# Mutating a nanobody against a putative Streptomyces regulatory protein

The target is a putative regulatory protein from Streptomyces.

Target sequence: MSEDALTRTINGRLERQAVLYDNAKSLRFIITEPVLRWRIVQPQMMAAQLDRIVSISRLSHVDIRIVPLRVQQHDIANHAFVIRDDRMVTVETVHAEVVVTDPRDVSLYVDKFEGFERAALAGDEMRNLIESIRNDFLREQETG

Starting nanobody: EVQLVESGGGLVQAGGSLRLSCVASGITVSKSMLAWYRQPPGNERDWVATIYKEKIEYADSVKGRFTVSRDNAKNTLYLQMNSLEPEDTATYYCWDVHNMIWGQGTLVTVSS

Modelled complex:
Amino acid sequence: MSEDALTRTINGRLERQAVLYDNAKSLRFIITEPVLRWRIVQPQMMAAQLDRIVSISRLSHVDIRIVPLRVQQHDIANHAFVIRDDRMVTVETVHAEVVVTDPRDVSLYVDKFEGFERAALAGDEMRNLIESIRNDFLREQETG
Amino acid sequence: EVQLVESGGGLVQAGGSLRLSCVASGITVSKSMLAWYRQPPGNERDWVATIYKEKIEYADSVKGRFTVSRDNAKNTLYLQMNSLEPEDTATYYCWDVHNMIWGQGTLVTVSS
């Protein structure tokens, strides 16, 4: 669990909180905009989750990037995955967790992650997009 | 259970100062990522400042005027607001990032 120095994930869960606060780890998250808009909970809780993401993005060891809906993409994420130290990839399917350790297969995930990383919004642009989505949910709560 | 209780709001003239307090229970302020937000009347919540360990970040609109601090013995987060302007009028909220808990808010009104 805490042995990894670098974790990179596309659409992975931000709820694994102990790792988020360990400065010795480097965490790189890519989140696609549809995931940010997918309402599993009430609009107030959606807005709170988005505010949490913005706050976490200010941690120096955490890099969060957003793939926006409005920009043409040249690749498909296919599914969520987590890359650990470029040695192992985990994928949670409906029925099981799949573990990938063959270096050739792991490199496919690394290449896919790096491609999206280059195209995604970072920094203040990323935070501004998230806050805009958050505000949309707050207006929806007000029936607007 | 995590609770955040803000206090210290009130009516102040432009150019004045106020100190807001956020008393926490269920978390340790010195080990938590905490933030101040504000919601102007009729508008959305805006980020003001975030503190985690020794790092403090401020929104551009408040830099140089607002200061975040902690009193670990009282488990309390503070927002010192100086050189207040009418545009600073808002309900100010304390926010626990990890637990996603808001306080109830404290109203600050800055009159011209």
């Amino acid at each position: 669990m805490s042995e990894d120095a670098l974790t990179r994930t596309i659409n992975g869960r931000l709820e694994r909180q102990a790792v988020l606060y360990d400065n010795a780890k480097s965490l790189r998250f890519i989140i696609t905009e549809p995931v940010l808009r997918w309402r599993i909970v009430q609009p107030q809780m959606m807005a709170a989750q988005l505010d949490r993401i913005v706050s976490i993005s200010r941690l120096s060891h955490v890099d969060i990037r957003i793939v926006p809906l409005r920009v043409q993409q040249h690749d498909i994420a296919n599914h969520a995955f987590v890359i650990r130290d470029d040695r192992m990839v985990t994928v949670e399917t409906v029925h099981a967790e799949v573990v990938v350790t063959d270096p050739r297969d792991v490199s496919l995930y690394v290449d896919k992650f790096e491609g999206f990383e280059r195209a995604a919004l970072a920094g203040d642009e990323m935070r501004n997009l998230i806050e805009s989505i958050r505000n949309d949910f707050l207006r929806e709560q007000e029936t607007g | 259970e995590v609770q955040l209780v803000e206090s210290g709001g009130g009516l102040v003239q432009a150019g004045g100062s106020l100190r807001l307090s956020c008393v926490a229970s269920g978390i340790t302020v010195s080990k938590s990522m905490l933030a101040w937000y504000r919601q102007p009347p009729g508008n959305e919540r805006d980020w003001v400042a975030t503190i985690y360990k020794e790092k403090i970040e401020y929104a551009d609109s408040v830099k140089g005027r607002f200061t975040v601090s902690r009193d670990n013995a009282k488990n309390t987060l503070y927002l010192q607001m100086n050189s207040l302007e009418p545009e600073d009028t808002a309900t100010y909220y304390c926010w626990d990032v990890h637990n996603m808990i808001w306080g109830q808010g404290t109203l600050v009104t800055v009159s011209s």

Every structure and binding effect described here is a computer prediction, not a measurement.

What happens when the nanobody's CDR2 takes T50R, K53M and K55S? The predicted effect is strongly negative, and the starting design stays. The old side chains only graze target Y21, N23, R58 and S60, yet the variant cannot be placed reliably. Repulsion between the new arginine and target R58 is one possible cause.

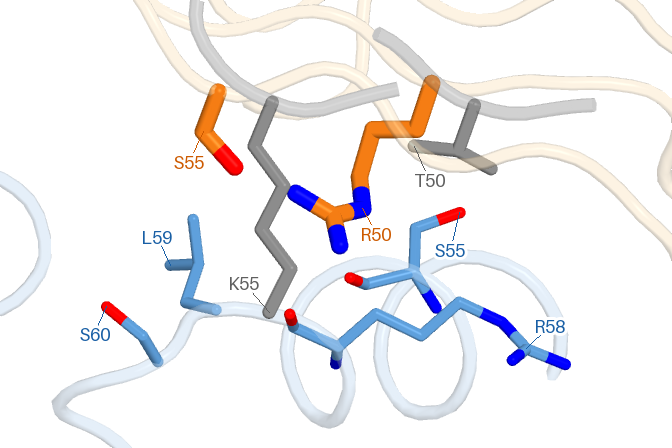
T50R and K55S near target R58 and S60, with old side chains in gray, new ones in orange and target residues in blue. Each close-up shows one of several predicted models, with close polar atoms joined by dashes; the text follows the consensus of the predictions, so the two can differ.

How does W95A in CDR3 fare? The variant is predicted to bind far more weakly and is dropped. The tryptophan rests against target A48 and D51, and with alanine no convincing complex forms. As this is the only mutation, the large ring probably provides support that a methyl group cannot.

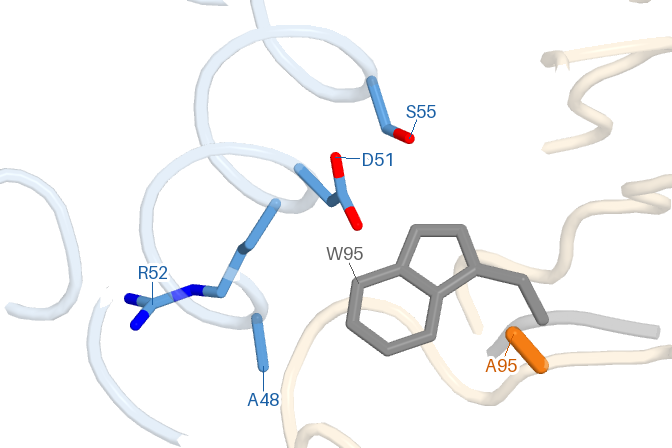
W95A beside target A48, D51, R52 and S55.

What about M33Y in CDR1 with H98F in CDR3? Predicted binding is about the same, so neither is kept. The tyrosine retains methionine's contacts with target S55 and L59 and hydrogen-bonds to the S55 backbone. The phenylalanine, like histidine, meets target Q17 and Y21, and also reaches L20 and L59. Larger rings seem to fit, but the extra contacts bring no clear benefit.

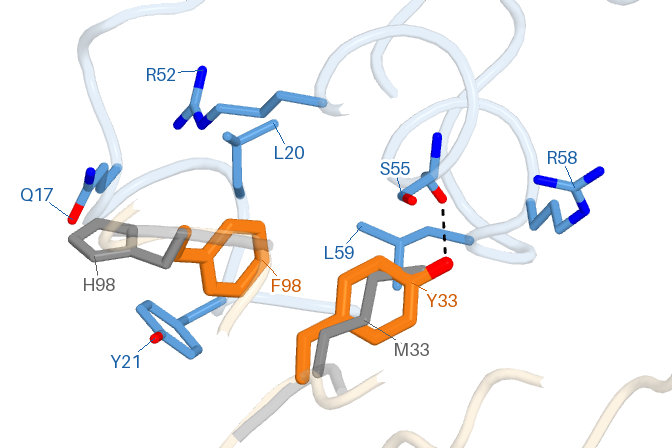
H98F and M33Y with target Q17, L20, Y21, S55 and L59.

What follows from T50Y in CDR2 with W95G and H98N in CDR3? The predicted effect is very negative, and the step is discarded. The old CDR3 rings touch target A48, D51, Q17 and Y21, whereas the variant has no dependable placement. Losing the nanobody's W95 could be enough to explain this, given the alanine result.

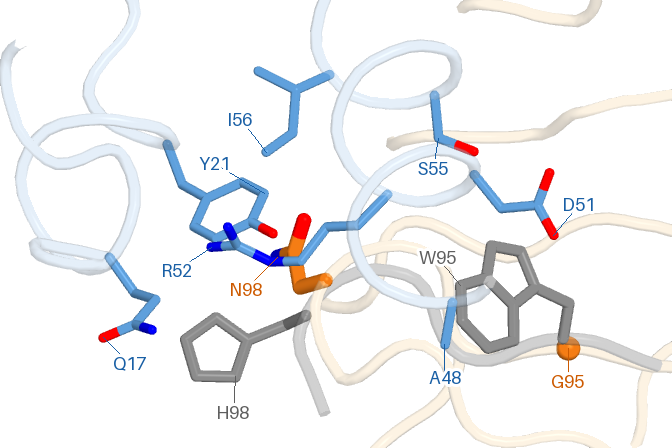
H98N and W95G laid onto the earlier design's pose, near target Q17, Y21, A48 and D51.

How does the nanobody respond to Y52V in CDR2 with W95S and V97D in CDR3? It is predicted to bind much more weakly, so the starting design stands. Its Y52 lies against target Y21 and L59, and its V97 against target R52 and S55, but the new contacts cannot be trusted. Removing two rings and adding a charge plausibly strips away too much nonpolar surface.

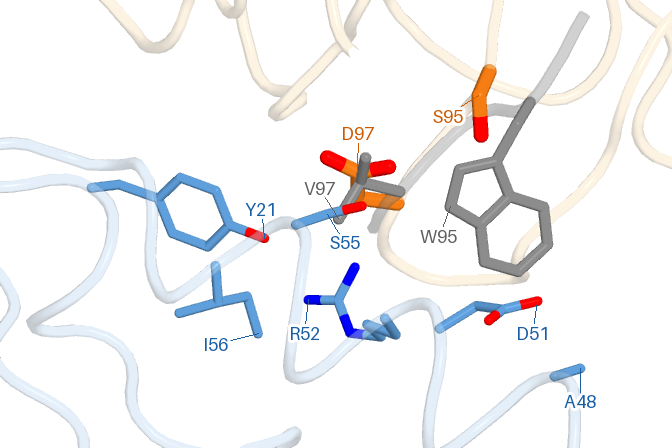
V97D and W95S facing target A48, D51, R52 and S55.

What does M33K in CDR1 do alone? Its predicted effect is negative, and methionine stays. Methionine leans on target S55 and L59, while lysine leaves the binding geometry uncertain. A charged tip probably suits the leucine's greasy surroundings poorly.

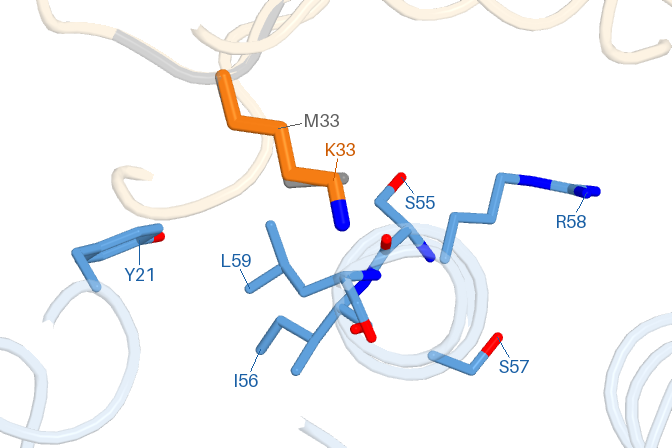
M33K laid onto the earlier design's pose, near target S55, I56 and L59.

What comes of T50E and K53N in CDR2 with H98W in CDR3? This variant is predicted to bind more tightly and becomes the best design so far. Where threonine only brushes target R58, glutamate forms a salt bridge with it and a hydrogen bond to target S55. Tryptophan trades histidine's contact with target Y21 for L20, R52 and I56, while asparagine hardly engages. Charge pairing and broader packing are both likely contributors, though neither is isolated.

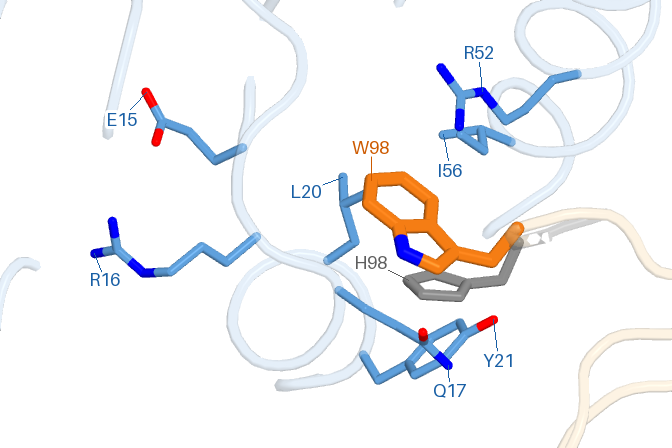
H98W among target Q17, L20, Y21, R52 and I56.

On this new background, how do E50Y in CDR2 and V97D and W98R in CDR3 perform? The predicted effect is sharply negative, and none is retained. No reliable complex emerges. The mutations remove the salt bridge partner of target R58 and the ring against target L20 and I56, and the arginine may also repel target R52.

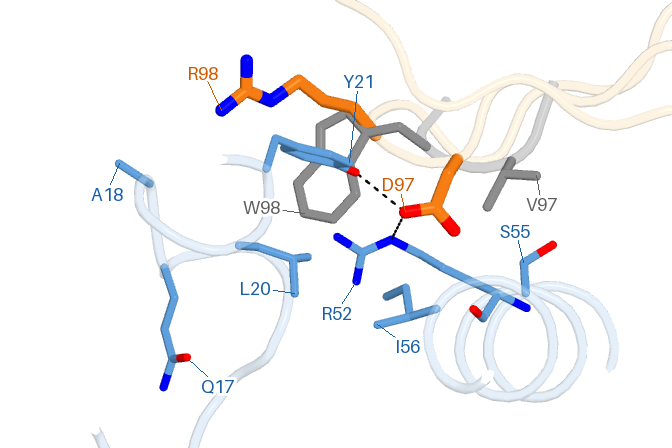
W98R and V97D near target L20, R52, S55 and I56.

What if CDR2 takes only Y52K? Far weaker binding is predicted, so it is rejected. The tyrosine sits against target Y21 and L59, and the lysine variant finds no well-defined fit. This hydrophobic patch appears to prefer a ring to a flexible, charged chain.

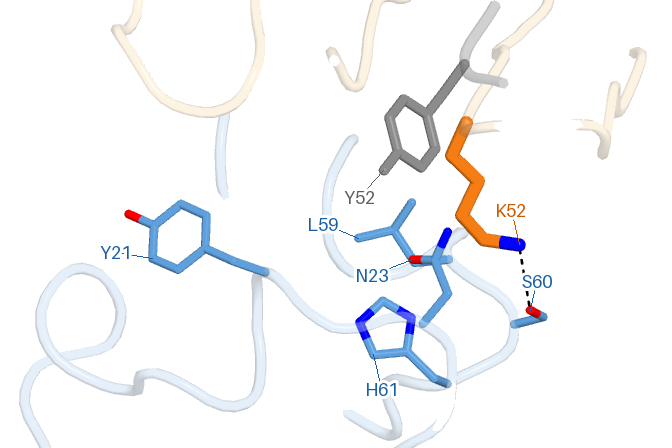
Y52K beside target Y21 and L59.

How does CDR3 take W95E, V97Y and W98Y? The predicted effect is strongly negative, leaving the best design so far unchanged. The original residues cover a helical stretch of the target from A48 to I56, and their replacements cannot be positioned with confidence. Glutamate may be repelled by target D51, and tyrosine may crowd the valine's space.

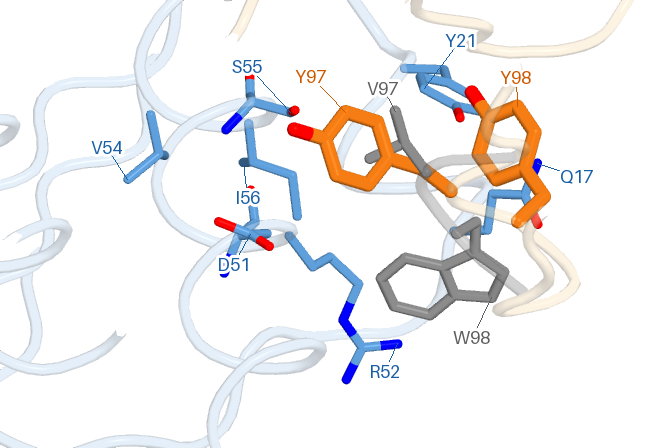
W98Y and V97Y laid onto the earlier design's pose, with target Y21, R52, S55 and I56.

What is the effect of Y52F in CDR2? It is predicted to be positive, and the mutation is carried forward. Phenylalanine touches target Y21 and L59 just as tyrosine does. The tyrosine makes no hydrogen bond to the target in this background, so shedding its hydroxyl may ease burial. The contacts alone do not explain the gain, since the nanobody's E50 and W95 lose some packing.

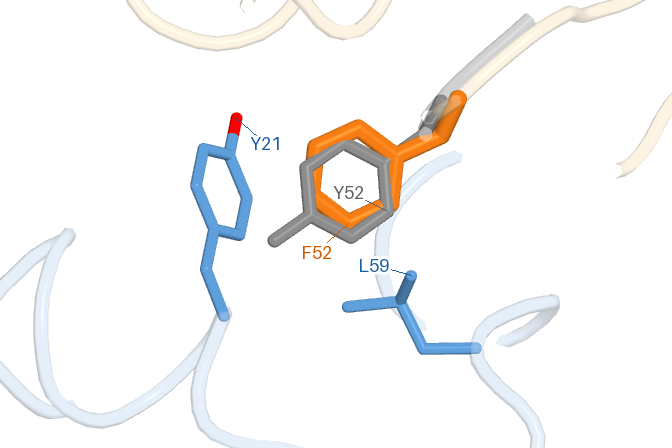
Y52F with target Y21 and L59.

What do M33F in CDR1 and E57S in CDR2 do together? The nanobody is predicted to bind more tightly, and both are kept. Phenylalanine holds on to target S55 and L59 and exchanges Y21 for I56, perhaps filling this hydrophobic surface better. Nearby, the nanobody's F52 reaches target L20 and its N53 hydrogen-bonds to the target Y21 backbone. Nanobody position 57 makes no lasting contact either way, though it could act indirectly.

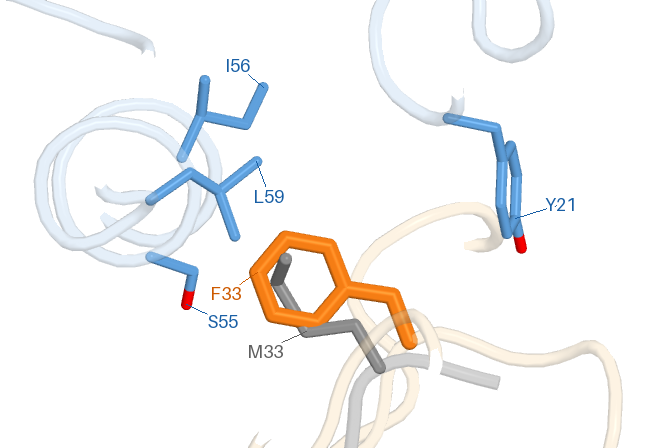
M33F against target Y21, S55, I56 and L59.

Where do E50T and N53G in CDR2 with W98D in CDR3 lead? The predicted effect is roughly neutral, and the step is not adopted. The salt bridge to target R58, the asparagine's hydrogen bond and the tryptophan's contacts with target L20 and I56 disappear. Aspartate, however, forms a salt bridge with target R52, which may offset the losses.

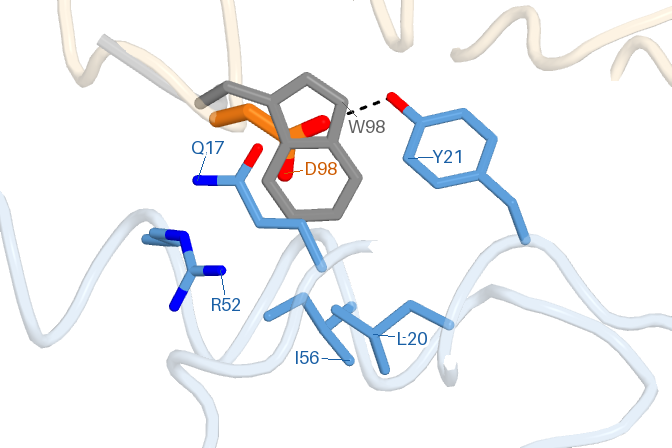
W98D near target Q17, Y21 and R52.

How does M100N in CDR3 fare by itself? Weaker binding is predicted, so it is set aside. Methionine spreads over target M45, A48, Q49 and R52, a surface the shorter, polar asparagine scarcely reaches. That loss seems to outweigh hydrogen bonds gained elsewhere.

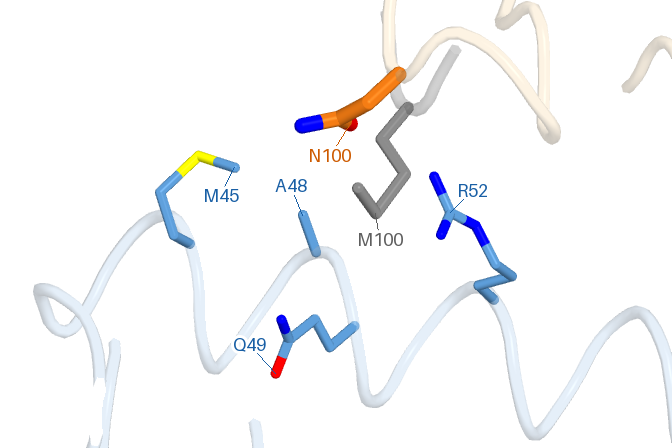
M100N facing target M45, A48, Q49 and R52.

What results from S32F, F52Y and V97I, one in each CDR? The predicted effect is heavily negative, and all are dropped. Like serine, the new phenylalanine only skims target Y21, and isoleucine keeps valine's contacts with target R52 and S55. Tyrosine hydrogen-bonds to the backbone of target L20 and Y21, while the nanobody's N53 loses its hold on Y21. These modest shifts do not explain so large a decline.

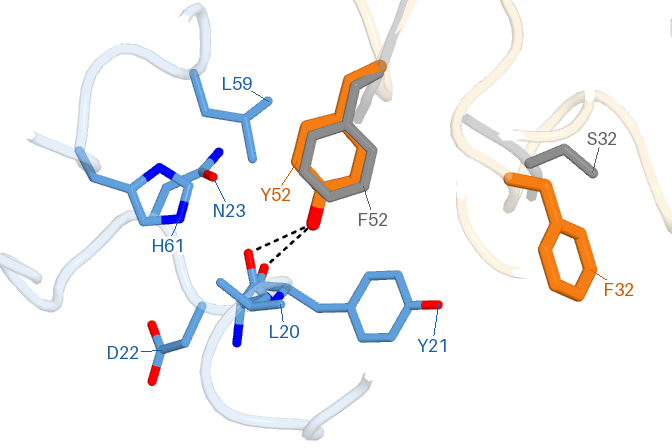
F52Y and S32F near target L20, Y21 and L59.

What happens with K55D and Y58V in CDR2 plus M100N in CDR3? The variant is predicted to bind more tightly and becomes the best design so far. Lysine already hydrogen-bonds to target S60, but aspartate bonds to both its side chain and backbone and nestles against target L59. Nanobody position 58 stays out of steady contact, and N100 again gives up methionine's packing. Since M100N alone is unfavorable, the gain probably comes from CDR2, most plausibly the aspartate.

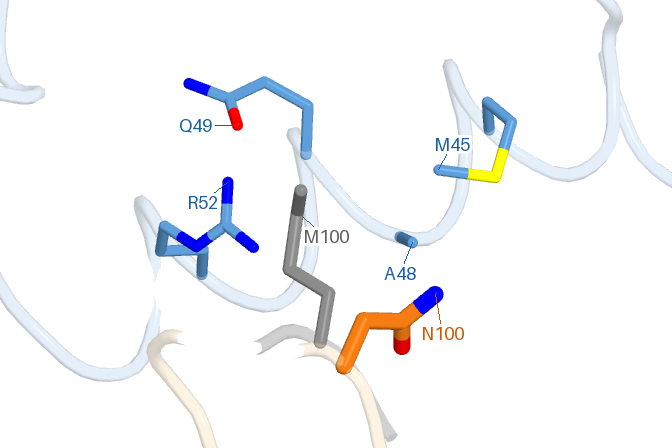
M100N with target M45, A48, Q49 and R52.

What does T28I in CDR1 do? Predicted binding is essentially unchanged, and threonine stays. Neither side chain makes a stable contact with the target, which probably explains the indifference.

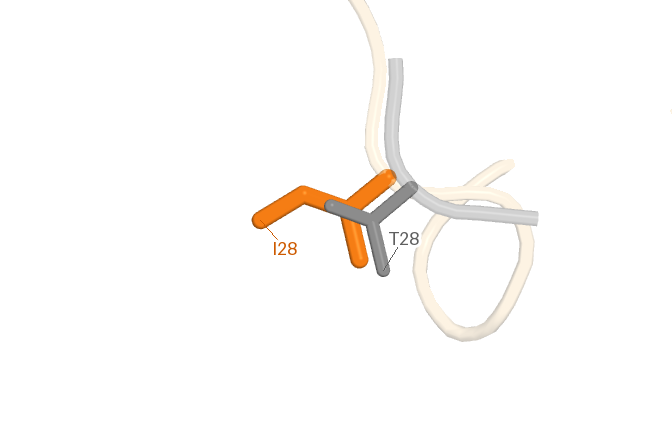
T28I, with no target residue close enough to be drawn.

How do E50T and S57E in CDR2 combine with V97L in CDR3? The variant is predicted to bind far more weakly and is rejected. Threonine loses the salt bridge to target R58 and the hydrogen bond to target S55. The new glutamate touches R58 as serine does, without replacing the bridge, and leucine keeps valine's contacts. An uncompensated loss of charge pairing may be responsible, though leucine's bulk could also matter.

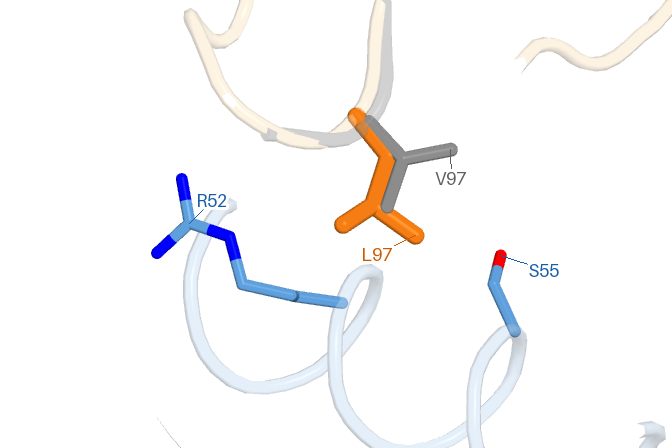
V97L beside target R52 and S55.

The best design overall carries M33F, T50E, Y52F, K53N, K55D, E57S, Y58V, H98W and M100N. It is predicted to bind far more tightly than the starting nanobody, with a confidently modelled interface.

Final sequence: EVQLVESGGGLVQAGGSLRLSCVASGITVSKSFLAWYRQPPGNERDWVAEIFNEDISVADSVKGRFTVSRDNAKNTLYLQMNSLEPEDTATYYCWDVWNNIWGQGTLVTVSS

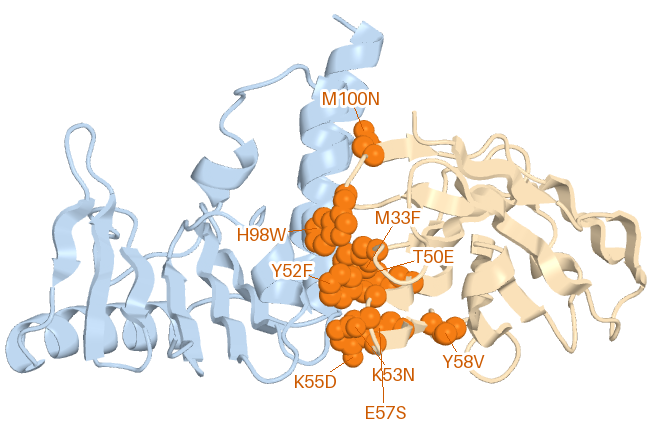
The final complex, with the target in pale blue, the nanobody in pale orange and side chains that differ from the start as orange spheres.

What, then, does this target want from a binder? The predictions favor aromatic nanobody residues, F33, F52 and W98, over the hydrophobic patch of target L20, Y21, I56 and L59. They also favor W95 against target D51 and a compact V97 against target R52 and S55. Around this core they favor short polar partners: E50 for target R58 and S55, N53 for the target Y21 backbone, and D55 for target S60. Most of these arrive in combination, so the evidence is firmest for W95 and F52.

The predictions argue against shrinking the nanobody's W95 or putting lysine at its positions 33 or 52. Every replacement of its V97 also fares badly, though always alongside other mutations. Its E50 and M100 appear worth giving up only when new interactions make up for the loss.